# Notebook: a two-helix face against a bacterial BFD-like protein

## The target and its site

The target is a BFD-like (2Fe-2S) protein from bacteria, and the chain used here may be only one domain of it. Proteins of this family typically hold a small iron-sulfur cluster through cysteines. The binder is a 92-residue minibinder.

Target sequence: MEPFASKIICECGHKSIQEAIDIFKATTLPYKKAKKLVTQCNQTCCRRALMALFNMVEFGEIDYEEIAFLIDQKNSRSEEGESDA
Starting binder sequence: QSKAYWRRAREDFLFLIRNQRYLFIKAPEKYTLKDAVDYLLRVSGKIFEEDIVRAARRTVREFLRRYGLSASFEEFFNFIERKMDEFFRRNQ

Structure prediction before any mutation:
């Protein structure tokens, strides 16, 4: 088992890093739609971590420590719910 | 497109570039510059809107025309970052 694989990357969709990896690997959808399979909502949670993870899945290698760092960095800021406006 | 959109798009694209640079530079013996070009364009095409993707393709074509595939990863990612930042500033 990889370190951090069970760490939650998306609270909205209740998905771990490994679950998000599995979703991104199983789909050919563009990132915006693939992300919604993970979040199962229109809100943004750990946007940077999800984008980095999507990129790493396309790359073919996952740096779990970097993803965990990005998750923790987001959590050290204030709230979620940031919009595109 | 709104000011918030262009600010967010710039942040996301530059973040993607830094993430890709990190992945290639930490294991440079595993990859070629062509791999970096191909991954940048493929992933950008999946993340960003058409105007941004077209700018990225144009930028990559210009880089390859000037420097070819013999350049370093650092030279490539620095060029892409600089030129795409100019593109974003023109559109903000």
């Amino acid at each position: 088992m990889e370190p951090f694989a069970s760490k939650i990357i998306c609270e909205c969709g209740h998905k771990s890093i490994q679950e998000a990896i599995d979703i991104f690997k199983a789909t050919t959808l563009p990132y915006k739609k693939a992300k919604k399979l993970v979040t199962q909502c229109n809100q943004t949670c750990c946007r940077r971590a999800l984008m980095a993870l999507f990129n790493m899945v396309e790359f073919g290698e996952i740096d779990y420590e970097e993803i965990a760092f990005l998750i923790d960095q987001k959590n050290s800021r204030s709230e979620e719910g940031e919009s595109d406006a | 497109q709104s000011k918030a959109y262009w600010r967010r798009a710039r942040e996301d694209f530059l973040f993607l570039i830094r993430n890709q640079r990190y992945l290639f530079i930490k294991a440079p013996e595993k990859y070629t510059l062509k791999d970096a070009v191909d991954y940048l364009l493929r992933v950008s095409g999946k993340i960003f809107e058409e105007d941004i993707v077209r700018a990225a393709r144009r930028t990559v074509r210009e880089f390859l025309r000037r420097y070819g595939l013999s350049a370093s990863f650092e030279e490539f990612f620095n060029f892409i970052e600089r030129k795409m930042d100019e593109f974003f500033r023109r559109n903000q």

Every structure and every verdict on binding below was computed; none was measured at the bench.

The target site is mostly helical. Its middle is apolar, with M51, A52, F54, M56, F59 and L70, and N55 offers a polar group among them. Charge surrounds this patch: R47 and R48 on one side, E58, E61, D63 and E66 on the other. The binder covers it with helix 1, helix 2 and the loop between them. Each step below changed the parent sequence, meaning the best design so far.

## Helix 1: N19, F15 and R8

Step 1 was N19→H. In the parent sequence, binder N19 sat mid-helix, lying against target A52 and hydrogen bonding to N55. Within the binder, the N19→H change was predicted to decrease affinity for the target, so N19 stayed. The modelled histidine touched A52 and M56 but had no hydrogen bond to N55. One possible reason is that a polar ring is poorly suited to these apolar neighbors.

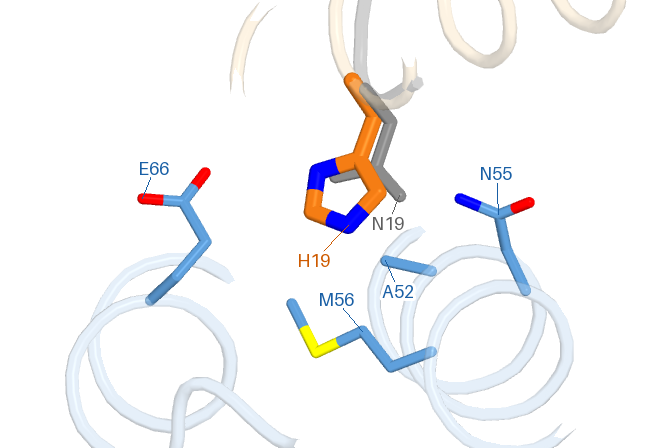
Close-up of N19→H, with the old side chain gray, the new one orange, and target residues A52, N55, M56 and E66 blue. Each close-up shows one of several predicted models, with close polar atoms joined by dashes; some don't hold up in repeat predictions, and the text doesn't count them.

Step 2 joined Y5→F + F15→Y. Y5 had no steady contact with the target, while F15 lay against R48, A52 and L70. Here the pair was predicted to lower binding, and the parent sequence was kept. F5 still made no steady contact. Y15 held all three of the old contacts, added M51, and hydrogen bonded to E66. The extra hydroxyl may cost more in this largely apolar spot than its new bond repays, though the two changes were never separated.

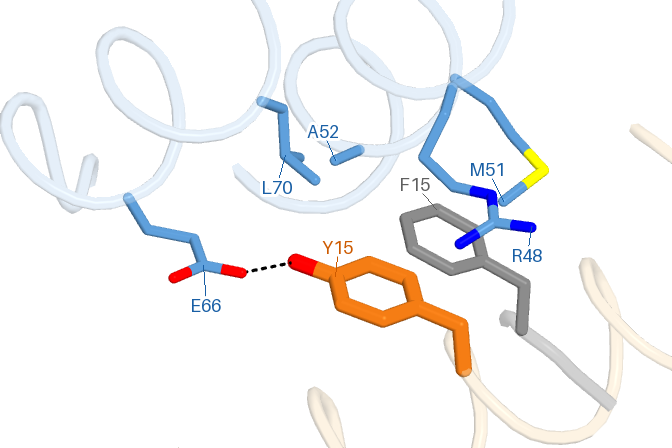
Close-up of F15→Y, with target residues R48, M51, A52, E66 and L70.

Step 3 was R8→D, near the start of helix 1. R8 rested against target R47 even though both carry positive charge. In the model, R8→D rendered the binder neither more nor less sticky toward the target, and R8 was retained. D8 only grazed R47. Swapping like charge for opposite charge may have helped about as much as the lost contact hurt.

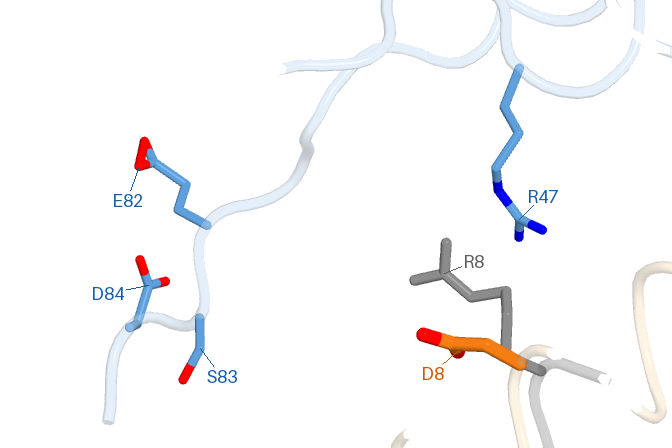
Close-up of R8→D, with target residues R47, E82, S83 and D84.

## The loop and helix 2: Y31, V43, R42, K46, Y39 and K30

Step 4 joined Y31→K + V43→L. Binder Y31, in the loop, lay against target F59, and V43, on helix 2, lay against E58. Predicted effect on affinity of Y31→K + V43→L: none to speak of, so neither was carried forward. K31 stayed against F59 and its side chain hydrogen bonded to that residue's backbone, while L43 reached F54 and N55 as well as E58. Elsewhere, the K30 salt bridge to E61, the R42 hydrogen bond to the backbone of E58, and the I47 contact with M51 disappeared. Gains and losses may simply have balanced.

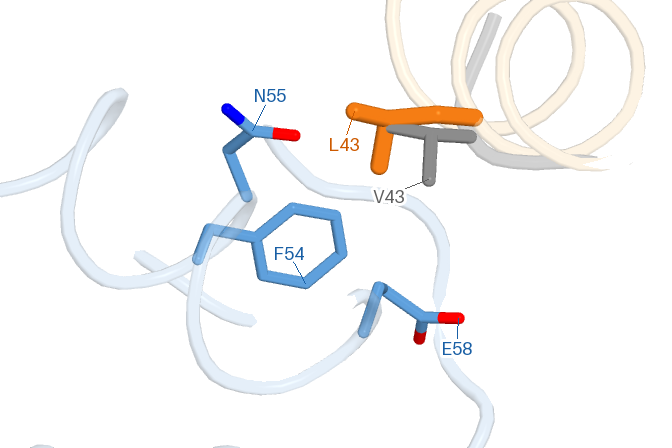
Close-up of V43→L, with target residues F54, N55 and E58.

Step 5 joined R42→A + K46→N, both on helix 2. R42 made a salt bridge to target E58 and a hydrogen bond to its backbone. K46 also made a salt bridge to E58, lay against F54 and E58, and paired backbone to backbone with target Y31. Together, R42→A + K46→N made predicted binding weaker, and the parent sequence stood. A42 had no steady contact. N46 kept the backbone pairing and the contact with F54, and its side chain hydrogen bonded to the backbone of target Y31. Both positive partners of E58 were gone, a likely reason for the drop, but the step cannot say which mattered more.

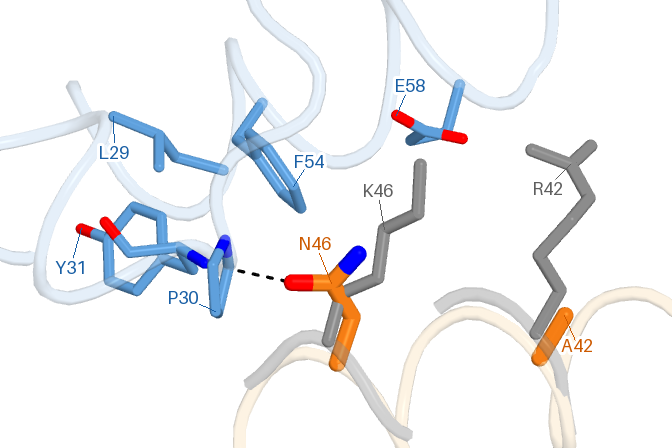
Close-up of K46→N and R42→A, with target residues L29, P30, Y31, F54 and E58.

Step 6 joined L23→S + Y39→F. L23, on helix 1, lay against target M56 and F59; Y39, on helix 2, lay against F59. For this double variant, we'd expect binding to be on par with the parent sequence's, which was left unchanged. S23 lost its steady contacts, while F39 touched both N55 and F59. The hydrogen bonds from N19 to N55 and from Y22 to D63 were also lost. The contacts do not explain why so many losses cost so little.

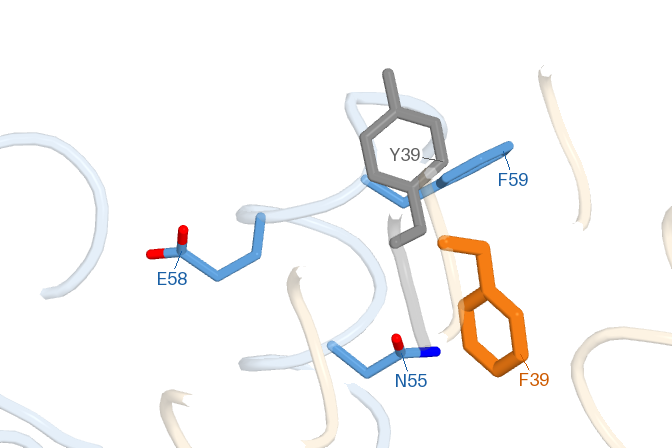
Close-up of Y39→F, with target residues N55, E58 and F59.

Step 7 joined K30→R + K46→R. K30, in the loop, made a salt bridge to target E61; K46 had the contacts with E58, F54 and target Y31 described above. Within the binder, these two changes were predicted not to alter affinity for the target, and both lysines stayed. R30 kept its salt bridge. R46 kept all the old contacts, touched T28, and its side chain hydrogen bonded to the backbone of T27, T28 and L29. Positive charge was preserved at both positions, which may be why little changed.

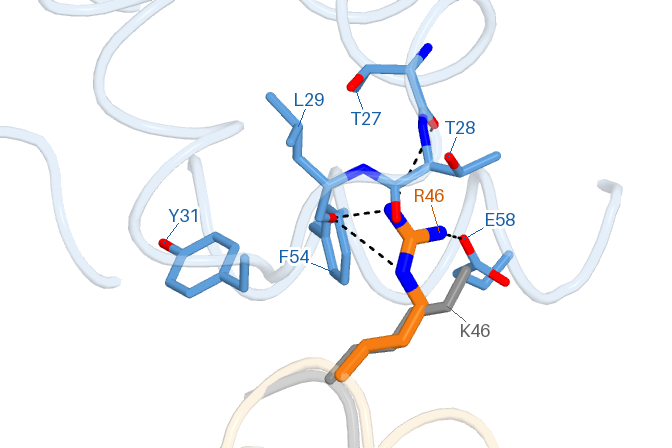
Close-up of K46→R, with target residues T27, T28, L29, Y31, F54 and E58.

## Helix 1 again: N19, R8 and F15

Step 8 was N19→L, at the position that touched A52 and hydrogen bonded to N55. Here N19→L was predicted to raise binding, and L19 was carried forward into the parent sequence. L19 lay against A52 and N55 without the hydrogen bond, and neighboring L16 gained a contact with M51. An apolar side chain of moderate size probably suits this apolar stretch better than a polar one.

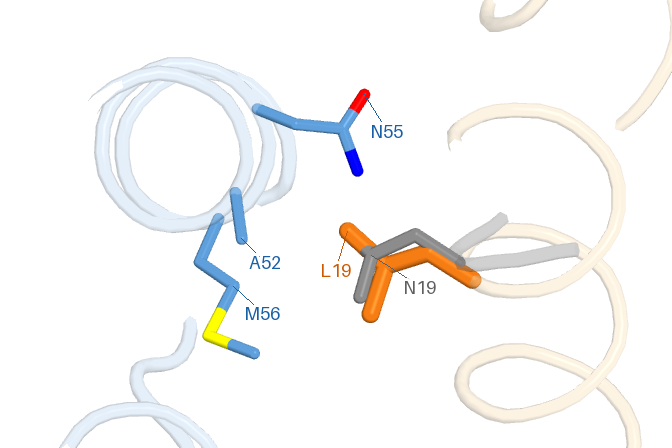
Close-up of N19→L, with target residues A52, N55 and M56.

Step 9 was R8→Y. R8 still lay against target R47, like charge facing like. In the model, R8→Y left the binder about as sticky toward the target as before, so R8 remained. Y8 also lay against R47, and a backbone hydrogen bond from E11 to R48 was lost. With the contact to R47 preserved, a neutral ring seems to do much the same job here as arginine.

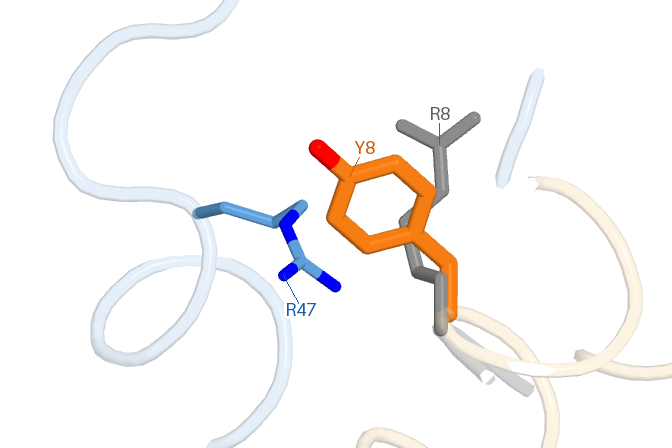
Close-up of R8→Y, with target residue R47.

Step 10 was F15→I. F15 was in contact with R48, A52 and L70. Predicted effect on affinity of F15→I: strongly detrimental, and F15 was kept. I15 touched R48 and M51 but no longer reached A52 or L70. L19 gained M56, while L16 lost M51 and E11 lost its backbone hydrogen bond to R48. The smaller, non-aromatic side chain may fill this spot less well, though the contacts alone hardly account for so large a drop.

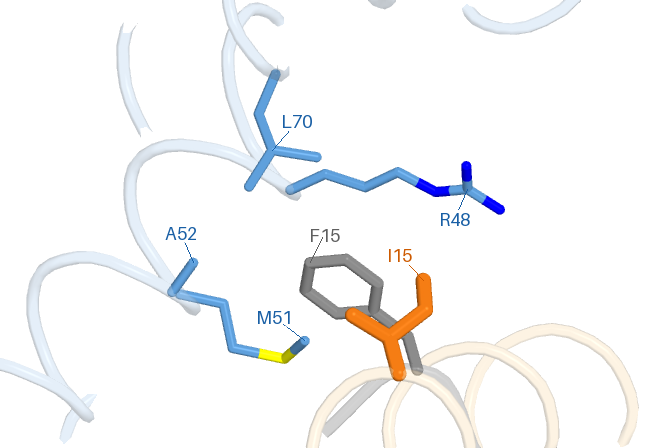
Close-up of F15→I, with target residues R48, M51, A52 and L70.

Step 11 was L19→W. L19, carried since step 8, lay against A52 and N55. L19→W made predicted binding much weaker, and leucine stayed. W19 touched A52, M56, E66 and L70, more of the target than leucine had. The contact list therefore does not explain the fall; the bulk of the double ring, crowding its surroundings, is one possibility.

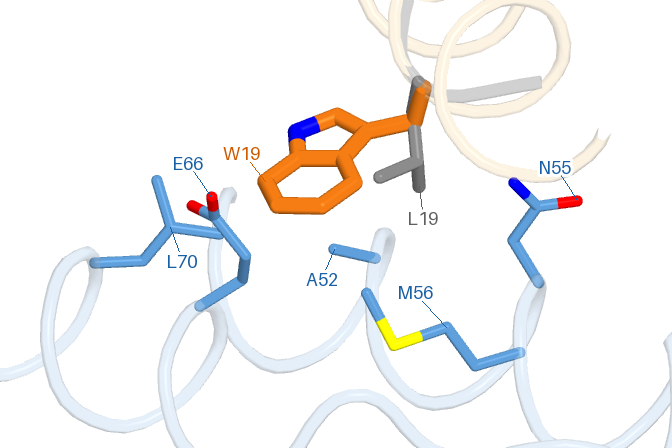
Close-up of L19→W, with target residues A52, N55, M56, E66 and L70.

## Helix 2 across from E58 and N55: K46 and Y39

Step 12 was K46→G. K46 still made its salt bridge to E58, lay against F54 and E58, and paired through its backbone with target Y31. For the K46→G variant, we'd expect binding to be weaker than the parent sequence's, so lysine was kept. Only the backbone pairing survived at this position, and E11 lost its backbone hydrogen bond to R48. Glycine has no side chain to offer either charge or apolar contact, a likely cause of the loss.

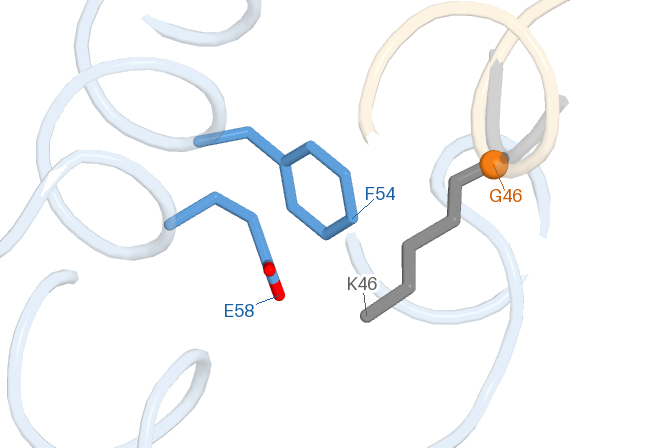
Close-up of K46→G, with target residues F54 and E58.

Step 13 joined L23→F + Y39→L. L23 lay against M56 and F59. In the current parent sequence, Y39 touched N55, E58 and F59 and hydrogen bonded to both the side chain and the backbone of N55. Within the binder, this pair was predicted not to alter affinity for the target, and neither change was kept. F23 held its old contacts and added D63, while L39 kept only E58 and F59. E11 again lost its backbone hydrogen bond. Added contact at 23 may have offset lost polar contact at 39.

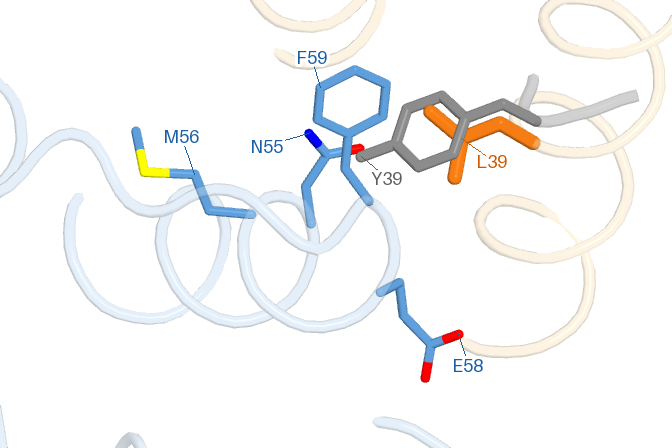
Close-up of Y39→L, with target residues N55, M56, E58 and F59.

Step 14 was K46→S, at the same lysine facing E58 and F54. Here K46→S was predicted to lower binding, and the parent sequence was unchanged. S46 kept the backbone pairing with target Y31, added a side-chain hydrogen bond to that residue's backbone, and still touched F54. Its short, neutral side chain could not make the salt bridge to E58, which probably outweighed the new bond.

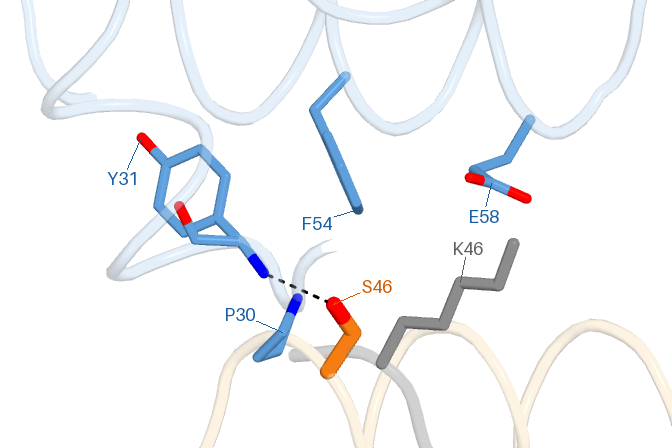
Close-up of K46→S, with target residues P30, Y31, F54 and E58.

Step 15 joined A27→N + Y39→H. A27, in the loop, had no steady contact with the target; Y39 had its contacts with N55, E58 and F59. In the model, the pair rendered the binder stickier toward the target, and both N27 and H39 were carried forward. N27 only skimmed E61. H39 kept a hydrogen bond to N55 and its contacts with E58 and F59, but lost the bond to the backbone of N55. E11's backbone hydrogen bond was lost too. The contacts do not explain the gain, and the step does not show which change produced it.

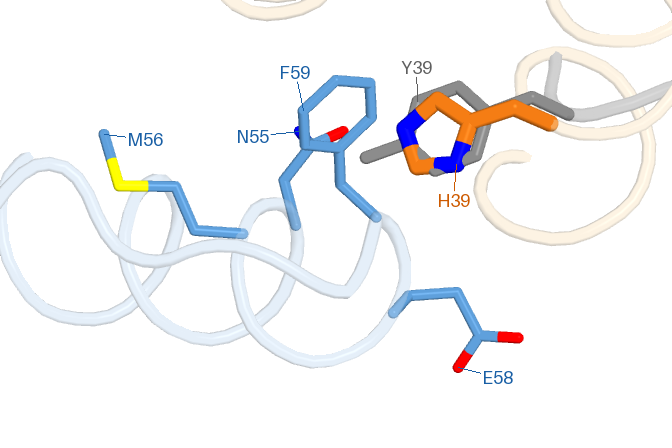
Close-up of Y39→H, with target residues N55, M56, E58 and F59.

## Helix 1 once more: Q20, F15, L19 and E11

Step 16 was Q20→Y. Q20 hydrogen bonded to target N55. Predicted effect on affinity of Q20→Y: strongly detrimental, so glutamine stayed. Y20 kept that hydrogen bond and lay against N55 as well. Y22 gained contacts with D63 and E66, and R42 a hydrogen bond to the backbone of E58, while the salt bridge from E49 to K32 was lost. The contacts leave the large drop unexplained, though the greater bulk of tyrosine may strain the fit.

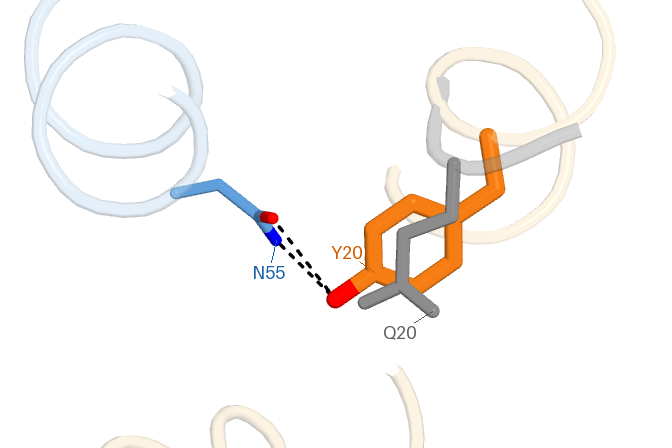
Close-up of Q20→Y, with target residue N55.

Step 17 joined F15→N + L19→E. F15 touched R48, A52 and L70, and L19 touched A52 and N55. Together, F15→N + L19→E made predicted binding no different, and neither was adopted. N15 kept only R48. E19 touched A52 and E66, placing like charges close together. L16 lost M51, R42 no longer lay against E58, and E49 lost its salt bridge to K32; Y22 gained D63 and E66, and R42 a hydrogen bond to the backbone of E58. The contacts give no clear reason for this even result, which sits awkwardly beside the harm predicted for F15→I.

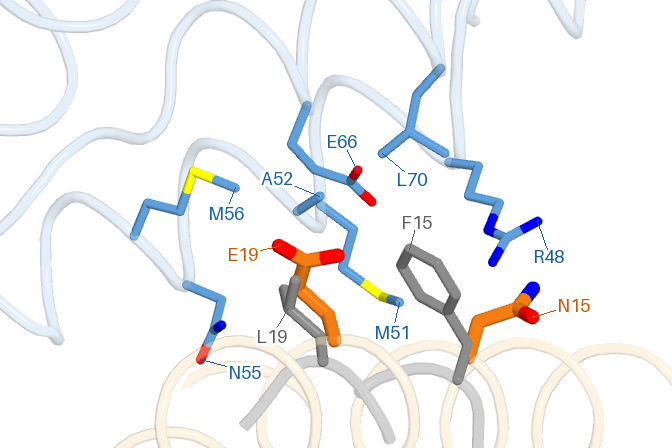
Close-up of L19→E and F15→N, with target residues R48, M51, A52, N55, M56, E66 and L70.

Step 18 was E11→D. E11 made only slight contact with target R48. For the E11→D variant, we'd expect binding to be on par with the parent sequence's, and E11 was kept. D11 touched R48 just as lightly, and H39 gained a contact with N55. The same negative charge at the edge of the site probably leaves little to change.

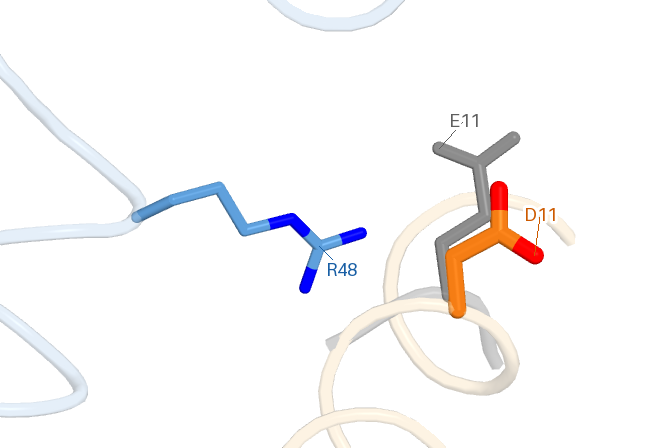
Close-up of E11→D, with target residue R48.

## The complete interface

The best design overall was the parent sequence after step 15, carrying N19→L + A27→N + Y39→H. It was predicted to bind far better than the starting design, and the model placed it against the target with confidence.

Final binder sequence: QSKAYWRRAREDFLFLIRLQRYLFIKNPEKYTLKDAVDHLLRVSGKIFEEDIVRAARRTVREFLRRYGLSASFEEFFNFIERKMDEFFRRNQ

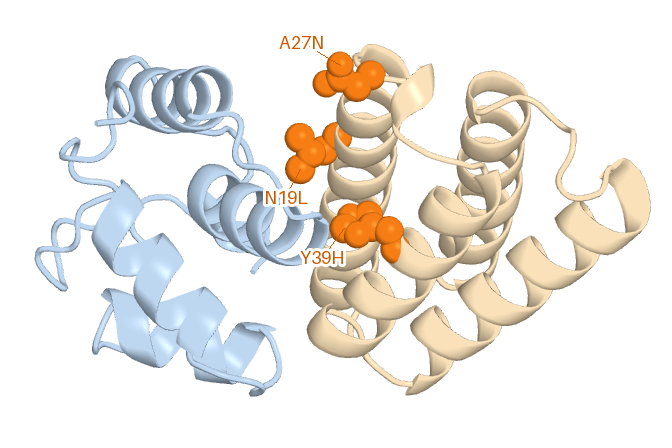
The whole final complex, target pale blue and binder pale orange, with the side chains that differ from the start as orange spheres.

## What this target wants from a binder

The predictions favor an apolar strip along helix 1 facing M51, A52, M56, F59 and L70. At position 19, they favor leucine: histidine was worse and tryptophan much worse, so moderate size seems to matter along with low polarity. At 15, phenylalanine is the safest choice. Isoleucine was strongly disfavored, and tyrosine did worse alongside a second change, but asparagine paired with L19→E came out even, so the need for an aromatic ring is not settled. Q20 is best left alone, since tyrosine was costly there despite keeping its hydrogen bond to N55.

On helix 2, the clearest lesson is a long, positively charged side chain at 46, facing E58 and F54. Glycine and serine both lowered predicted binding, asparagine did so together with R42→A, and arginine, tested with K30→R, held steady. R42 also bridges E58, but its own contribution was never isolated. Position 39 tolerated phenylalanine and leucine in paired changes, and histidine arrived with a gain it shares with A27→N.

Other places look forgiving. Position 8 accepted aspartate or tyrosine, and position 11 accepted aspartate. Positions 23, 31 and 43 accepted changes only in pairs, so their tolerance is less certain. Overall, the predictions favor keeping positive charge opposite E58 and apolar side chains of fitting size over A52, and they advise against bulky rings at 19 and 20. They also warn that a longer list of contacts does not guarantee a better design.